Q: The target is a serine/threonine protein kinase from Myxococcia: MNRTILACLLALGLTTTACTHDFGVQVPKGFAAVHDGDRYDFRATDAEGVVIGVREKDNDPQGDLAFWSGAIDAKLRAAGYQAVAQKPTESRDGISGRQLRYRIDRGGRDHAFWVTVFVTQGHVVTVEAGGDLAFFAEKEKAIEASIASVSAS
The starting design is a 63-residue minibinder: MKESFSSLAKMSFEEFFKKFPDLLEEFLNSDDDDDIGEDDLFSDDGESWLDKMKKFLKKVLSQ

Predicted complex (target, then binder):
Amino acid sequence: MNRTILACLLALGLTTTACTHDFGVQVPKGFAAVHDGDRYDFRATDAEGVVIGVREKDNDPQGDLAFWSGAIDAKLRAAGYQAVAQKPTESRDGISGRQLRYRIDRGGRDHAFWVTVFVTQGHVVTVEAGGDLAFFAEKEKAIEASIASVSAS
Amino acid sequence: MKESFSSLAKMSFEEFFKKFPDLLEEFLNSDDDDDIGEDDLFSDDGESWLDKMKKFLKKVLSQ
């Protein structure tokens, strides 16, 4: 039995019990969670190849939201991503964040790519989401709801 | 460690690299980052671009 399943049984005895941390992220509607090695703390995909991934890192070196979102933005622009929008956002636990939205041409097709960044004194949490532009557009509401479900502290 | 990172925490990315434009160029062209963004999201192996970026920044700030 998986340790996560065992922890759920011990806490309440069934599937709705709090498990050892899975980041609190809700799987977007129409997506299935995938098991990652150590690259993402949570990752999920839909049937059309749209992917969402969440990871938490130590805030080391210490930076604020403006620094980390600026660094991410600079790297993505240097890699050829076209900035579409930047939006303020808020995690489930009330942490202010910034959502960076991009578009990129991949083999003659437009792809959407979003990075949502939350920064606390202890952590930097990123939510990446990407896929073919048309398929991504169909899932934007579900992706936004999943992003809003992230616990960032 | 906290003291070595305090100036970064008080300064935006743009403010920091305006003072050190040569470091910005190195940051953007670092060899620890072949692909980032969607390619990293779809990948199953390799060190993440965020970890590589953090390592670079730690190295620069420890000088």
How does it sit?

A: Binder F13, F16, F27, M53 and L57 gather around the target helix running from F67 to A79. The binder's short third helix sets E38 and L41 against the target's strands, while the following loop runs beside target R39 and R43. All structures and binding outcomes here are computed, not measured in a lab.

Q: How does binding shift, if at all, with A9S/E38L/S43G?

A: It isn't predicted to shift, so the starting design remains the running best. Binder L38 gives up glutamate's salt bridge with target R106 but packs against Y81, R106, H111 and F113, which may compensate. Binder G43 loses backbone hydrogen bonds to target R39 and R43, and position 9 stays peripheral.

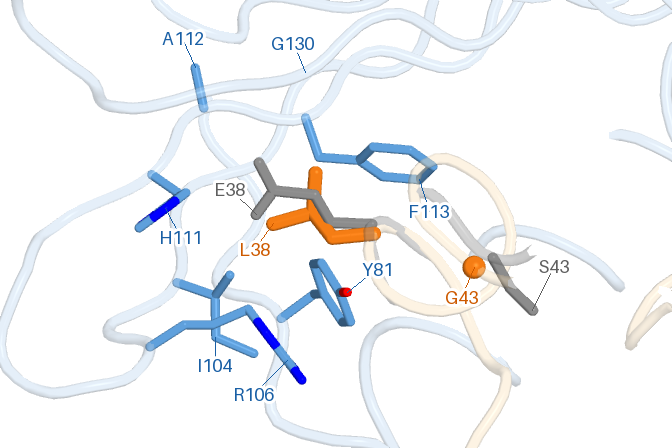
E38L/S43G is shown with target Y81, R106, H111 and F113, old side chains in gray, new in orange and target residues in blue. Throughout, dashed lines are the polar contacts of just the one model drawn; some don't hold up in repeat predictions, and the text doesn't count them.

Q: Is binding worse or better with S30G/D39L/M53E?

A: Worse, by prediction. The mutations remove side chains that hydrogen-bond to target K75, pair with R106 and pack against W68, respectively. A charge in place of binder M53 may suit that greasy patch poorly, but no reliable pose emerges to show it.

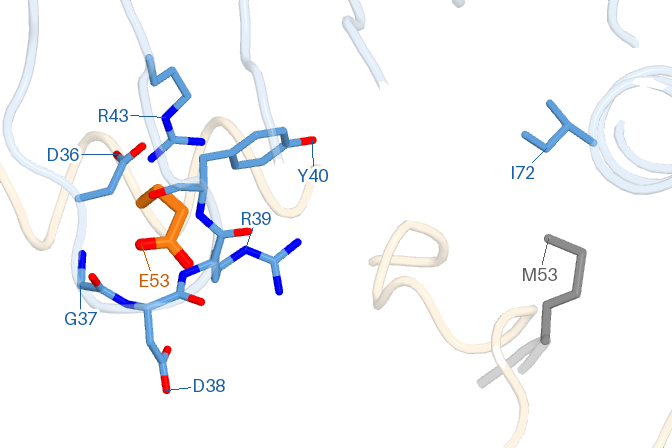
M53E is laid onto the earlier design's pose, with target R39, Y40, R43 and I72.

Q: How's binding affected by E47K/L61Q?

A: Very negatively, in the model. Binder E47 only grazes target R39, though a lysine there might be repelled, and glutamine may be a poorer partner than leucine for target P61. The variant cannot be placed confidently, so both explanations are tentative.

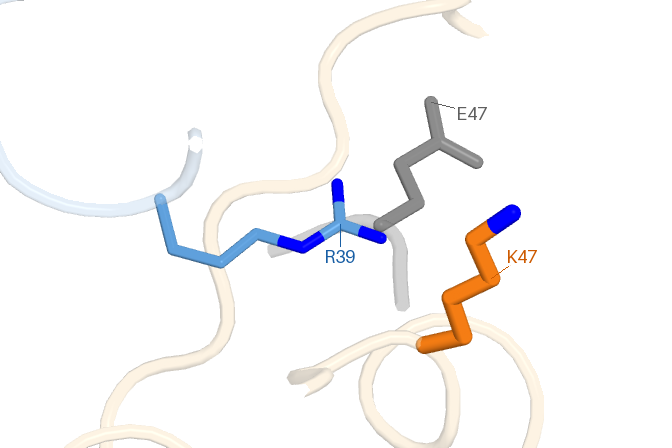
E47K is shown with target R39.

Q: Does D40S/L50I strengthen or weaken the complex?

A: It strengthens the predicted complex, and this design becomes the running best. Binder D40 forms salt bridges with target R39 and R55 but lies near the negative E128. Serine hydrogen-bonds to target R39 and Y40, plausibly keeping a polar fit without the repulsion. Binder residue 50 also moves its packing from target K57 to T126, so either mutation could be responsible.

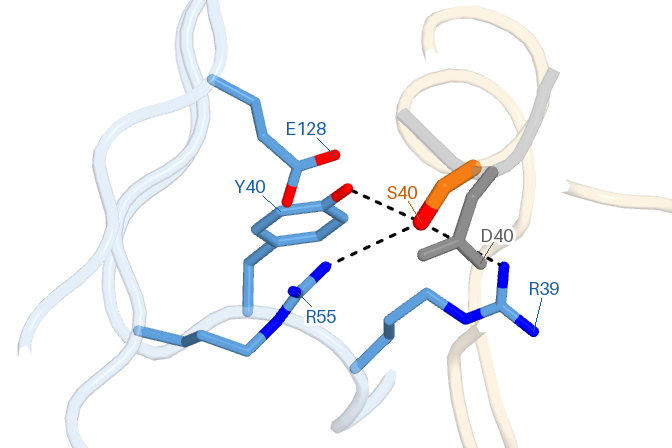
D40S is shown with target R39, Y40, R55 and E128.

Q: Would one anticipate F13M/D33G binding less well than the running best?

A: No, comparable binding is anticipated, and neither mutation is kept. In the binder's first helix, methionine covers target F67, G70 and A71 as phenylalanine does, missing only A74, so the ring appears dispensable. Binder position 33 makes no lasting contact either way.

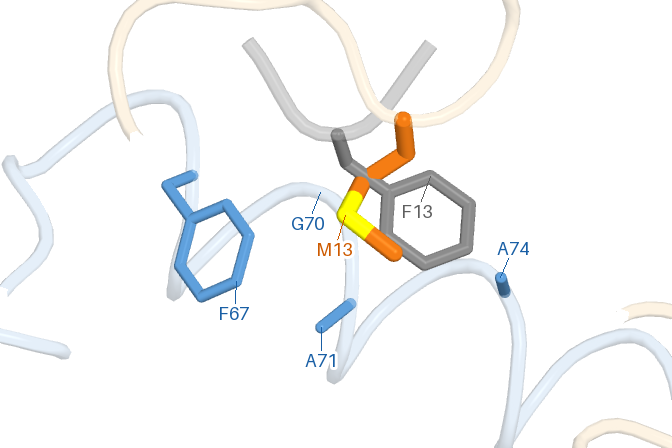
F13M is shown with target F67, G70, A71 and A74.

Q: How would binding shift if the binder took on L8I/D39A?

A: It would probably not shift, according to the prediction, so the running best stands. Binder I8 loses leucine's packing against target P61, Q62 and F67, and binder A39 cannot form the salt bridge with target R106. Neither interaction seems essential in this design.

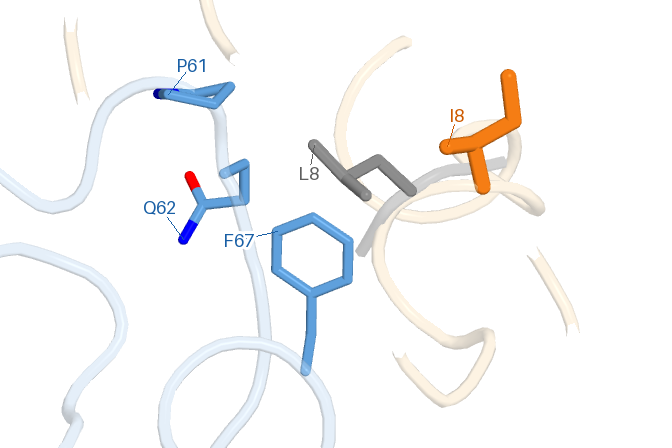
L8I is shown with target P61, Q62 and F67.

Q: Which way, if any, does binding move with M11L/F27W/D33K?

A: Predicted binding moves downward. Binder W27 keeps phenylalanine's contacts with target A71 and K75, while binder positions 11 and 33 still touch little or nothing. Farther off, binder D44 loses backbone hydrogen bonds to target D38 and R39, but contacts at the mutated sites don't explain the decline.

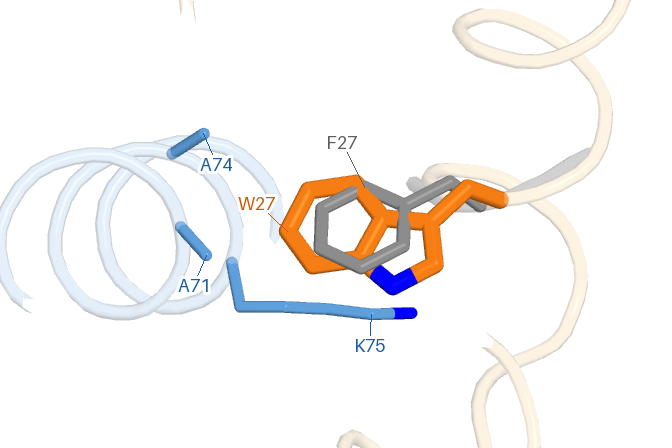
F27W is shown with target A71, A74 and K75.

Q: Is binding better or worse with S7N/K54M?

A: Better, as modelled, and both mutations carry forward. In the binder's fourth helix, M54 gives up lysine's hydrogen bonds to the backbone of target D58 and D60, keeps the packing against K57 and W68, and adds V124. An uncharged chain may sit more comfortably among a lysine and two hydrophobic residues. Binder N7 only brushes target Q62, though its share can't be separated.

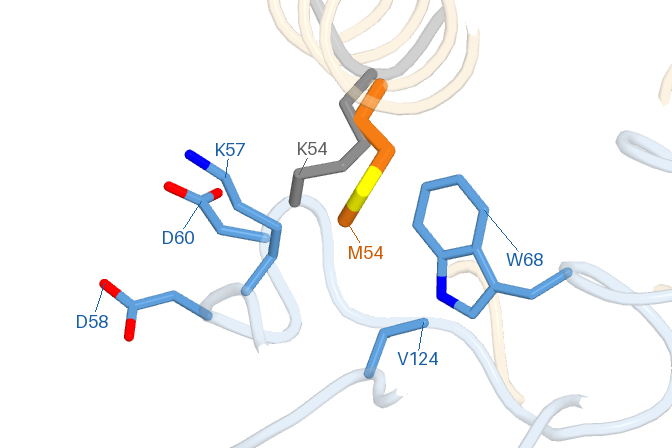
K54M is shown with target K57, D58, D60, W68 and V124.

Q: How does E38F/M54E affect binding?

A: Negatively, and the predicted loss is large. Binder F38 packs in glutamate's site but lacks its salt bridge with target R106 and its side-chain hydrogen bonds. Binder E54 pairs with target K57 but loses V124. Either a bulky ring at 38 or a charge beside target W68 could be the cost.

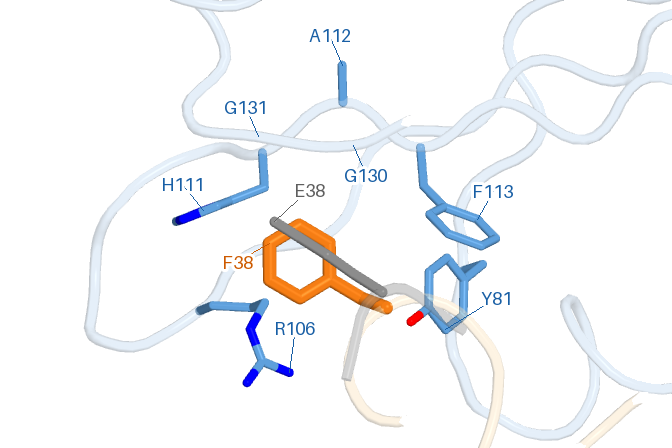
E38F is shown with target Y81, R106, H111 and F113.

Q: Does S12E/F13L/L41Q make the complex stronger or weaker?

A: Weaker, the prediction says. Binder L41 nestles against target Y40, V51, E128 and A129, whereas glutamine merely skims R39, suggesting that the site prefers a nonpolar side chain. Binder L13 also retains only target F67 among phenylalanine's partners, and binder position 12 has little contact to lose.

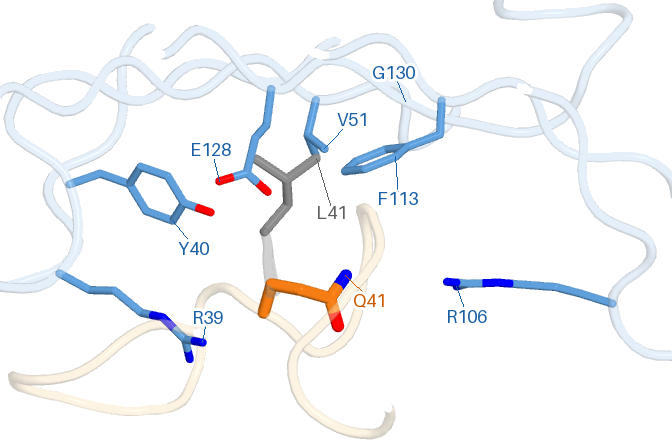
L41Q is shown with target R39, Y40, V51 and E128.

Q: Should one expect weaker binding from K10G/M11I/F42I?

A: No, better binding is expected, making this the running best. Binder G10 gains a backbone hydrogen bond to target D64, perhaps because glycine lets the loop bend closer, and neighboring binder residues 7 to 9 gain packing. Binder I42 trades phenylalanine's contact with target V51 for a backbone hydrogen bond to R43, while binder position 11 stays marginal. The credit belongs to the set.

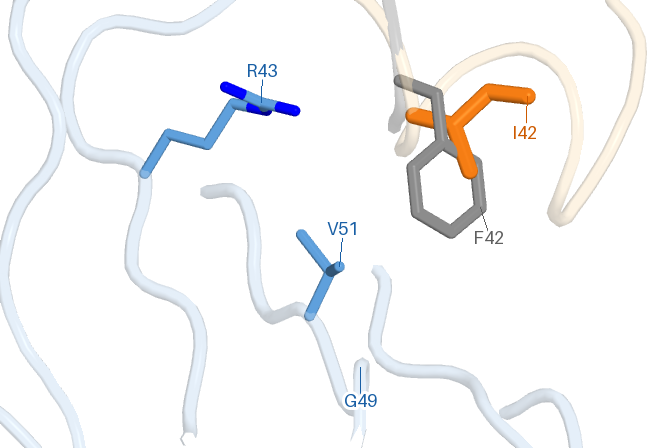
F42I is shown with target R43, G49 and V51.

Q: What would happen to binding with G37I/L41K/D44E?

A: It is predicted to weaken sharply. Binder K41 loses leucine's entire seat around target Y40, V51 and F113, and binder E44 loses aspartate's hydrogen bonds to the target loop from G37 to Y40. Binder I37 gains packing against target Y81 and F113, apparently too little to compensate.

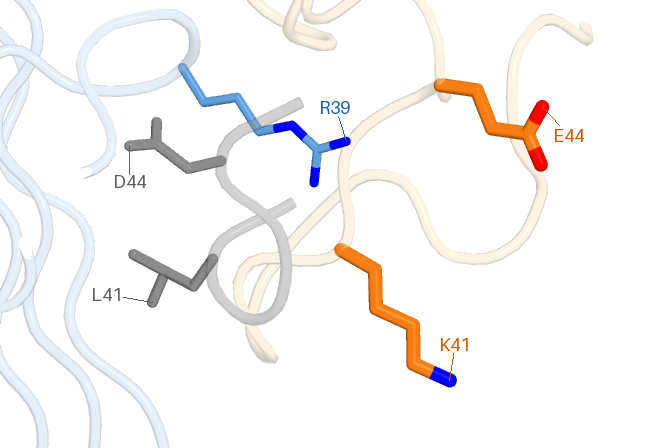
L41K/D44E is shown with target R39, the old binder laid onto the new pose.

Q: Does binding shift with L41K/D45E?

A: It shifts far downward in the model. Binder E45 keeps the backbone hydrogen bond to target R39, but binder K41 again finds no stable contact. The lysine common to both designs is the likely culprit, since burying a charge in leucine's place is costly, though it never appears alone.

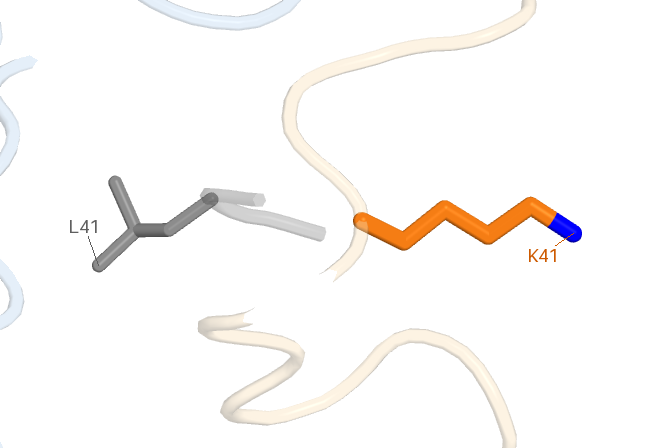
L41K is shown with the old binder laid onto the new pose and no target residue close enough to draw.

Q: Is binding worse or better with A9S/E38L?

A: Neither; it is predicted to be about unchanged, and the running best stays. Binder L38 again replaces glutamate's polar side-chain contacts with packing around target Y81, H111 and F113, so this site seems to accept either chemistry. Binder S9 hydrogen-bonds to the backbone of target D64, whereas alanine pairs with that of Q62.

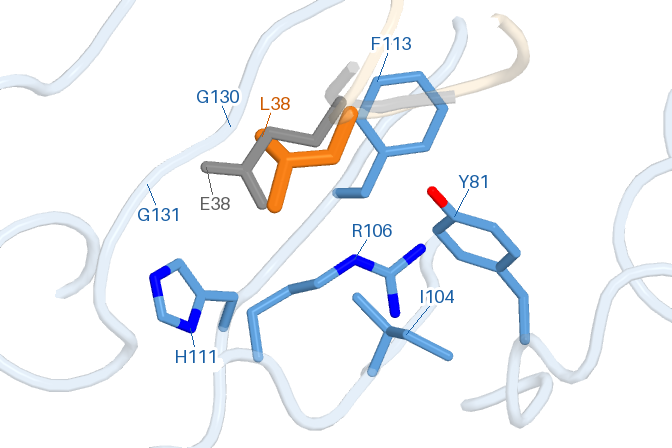
E38L is shown with target Y81, R106, H111 and F113.

Q: How's binding affected by N7S/S40D?

A: Negatively, by prediction. Both mutations restore starting residues. Binder position 7 touches target Q62 either way, while binder D40 regains its salt bridges with target R39 and R55, loses the hydrogen bonds to Y40 and again approaches E128. This suggests that the salt bridges don't repay the cost of an acid here.

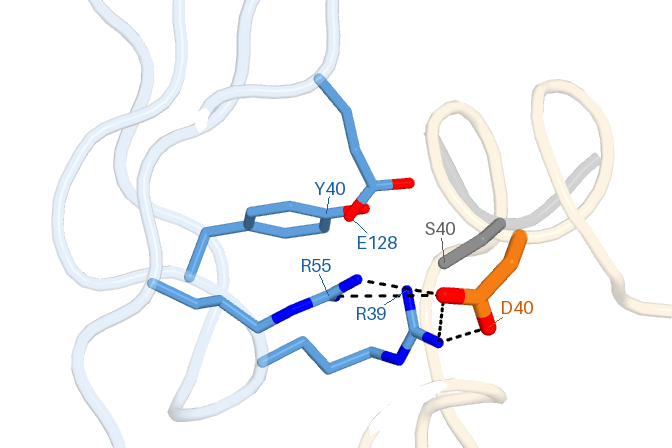
S40D is shown with target R39, Y40, R55 and E128.

Q: Does D44S/G46P/L57F strengthen or weaken the complex?

A: It does neither in the model, and isn't kept. Binder S44 and P46 lose their predecessors' hydrogen bonds to the target loop around R39. Binder F57 adds target P61 and A71 to leucine's contacts with F67 and W68. That packing, along with new bonds from nearby binder residues to target R39, may offset the loss.

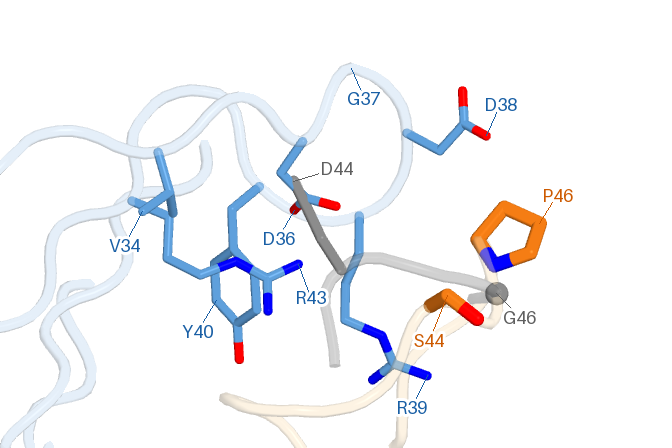
D44S/G46P is shown with target D36, D38, R39, Y40 and R43.

Q: Would one anticipate poorer binding with F13T/E38N/D44E?

A: No, similar binding is anticipated, leaving the running best in place. Binder T13 loses target A74 but hydrogen-bonds to the backbone of F67 and A71. Binder N38 exchanges the salt bridge for hydrogen bonds to target Y81 and A112. Binder E44 makes fewer contacts than aspartate but keeps its backbone pairing with target D38 and R39, which further implicates L41K in the earlier drop.

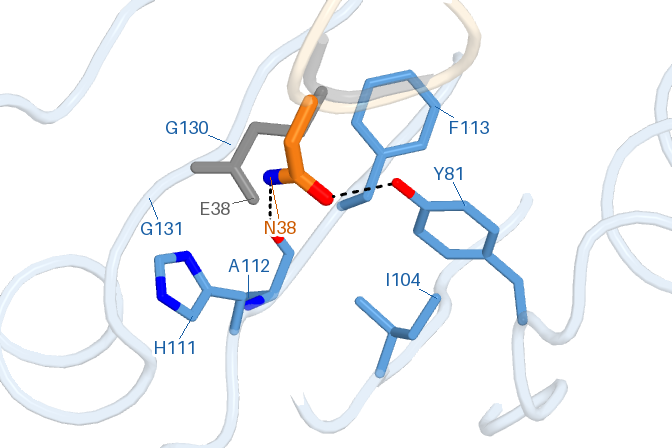
E38N is shown with target Y81, H111, A112 and F113.

Q: How would binding shift if the binder took on S40E/D51E?

A: It would be expected to weaken greatly. Binder E40, like aspartate, pairs with target R39 and R55 but sits near E128 and loses serine's bonds to Y40. Binder E51 switches its salt bridge from target R55 to K57. An acid at 40 again looks unfavorable, although position 51 may contribute.

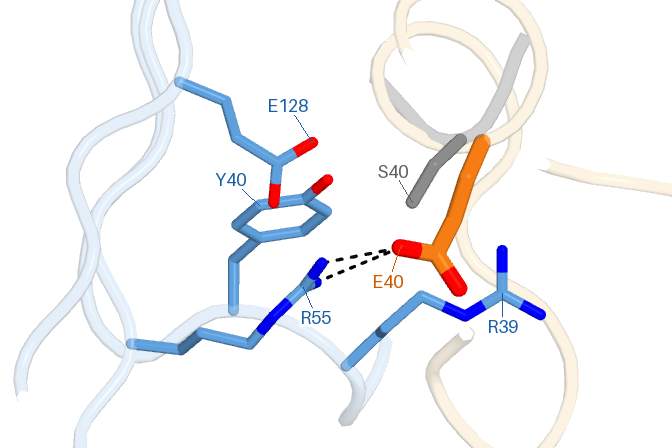
S40E is shown with target R39, Y40, R55 and E128.

Q: How does binding move, if at all, with G46E/M54W?

A: Predicted binding falls steeply. Binder E46 loses glycine's backbone hydrogen bond to target R39. Binder W54 still packs against target K57, W68 and V124 and even adds hydrogen bonds to D58 and D60. Its bulk might disturb the fit elsewhere, but the contacts don't settle the cause.

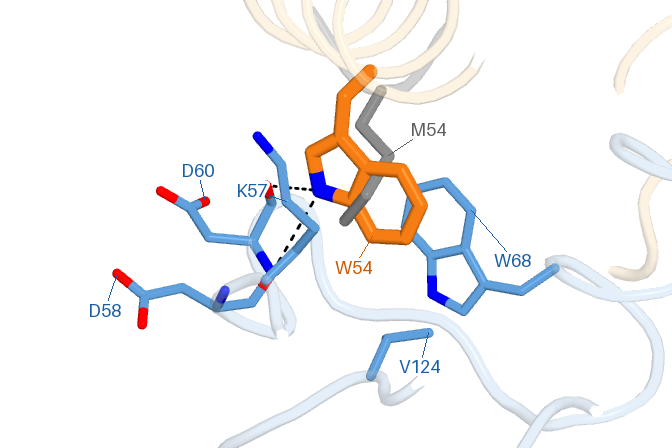
M54W is shown with target K57, D58, D60, W68 and V124.

Q: Which design is best overall?

A: The one combining D40S/L50I, S7N/K54M and K10G/M11I/F42I. It is predicted to bind far better than the start, with a confidently modelled interface.
Its sequence is: MKESFSNLAGISFEEFFKKFPDLLEEFLNSDDDDDIGEDSLISDDGESWIDKMMKFLKKVLSQ

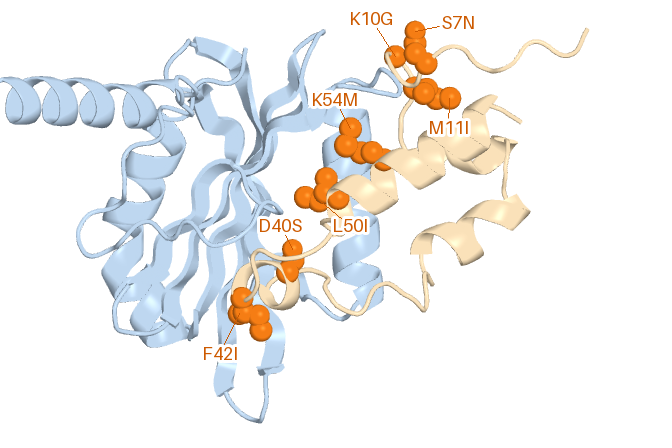
The whole final complex is shown with the target in pale blue, the binder in pale orange and side chains that differ from the start as orange spheres.

Q: What does this target want from a binder?

A: The predictions favor a hydrophobic anchor, leucine, at binder position 41, seated against target Y40, V51 and F113. Beside it they favor a small, neutral hydrogen-bonding residue at 40, where target E128 lies close to the arginines. They also favor a nonpolar fourth-helix face, with binder I50 on target T126 and binder M54 against target W68 and V124, plus binder G10 and I42, whose backbones bond to the target. These preferences are inferred from mutations made in groups.

Binder position 13 covers the target helix near F67 and tolerates phenylalanine, methionine or threonine, while position 38 accepts glutamate, leucine or asparagine. The predictions argue against lysine or glutamine at 41 and acids at 40 and, less certainly, against glutamate at 53 or 54 and large rings at 38 or 54.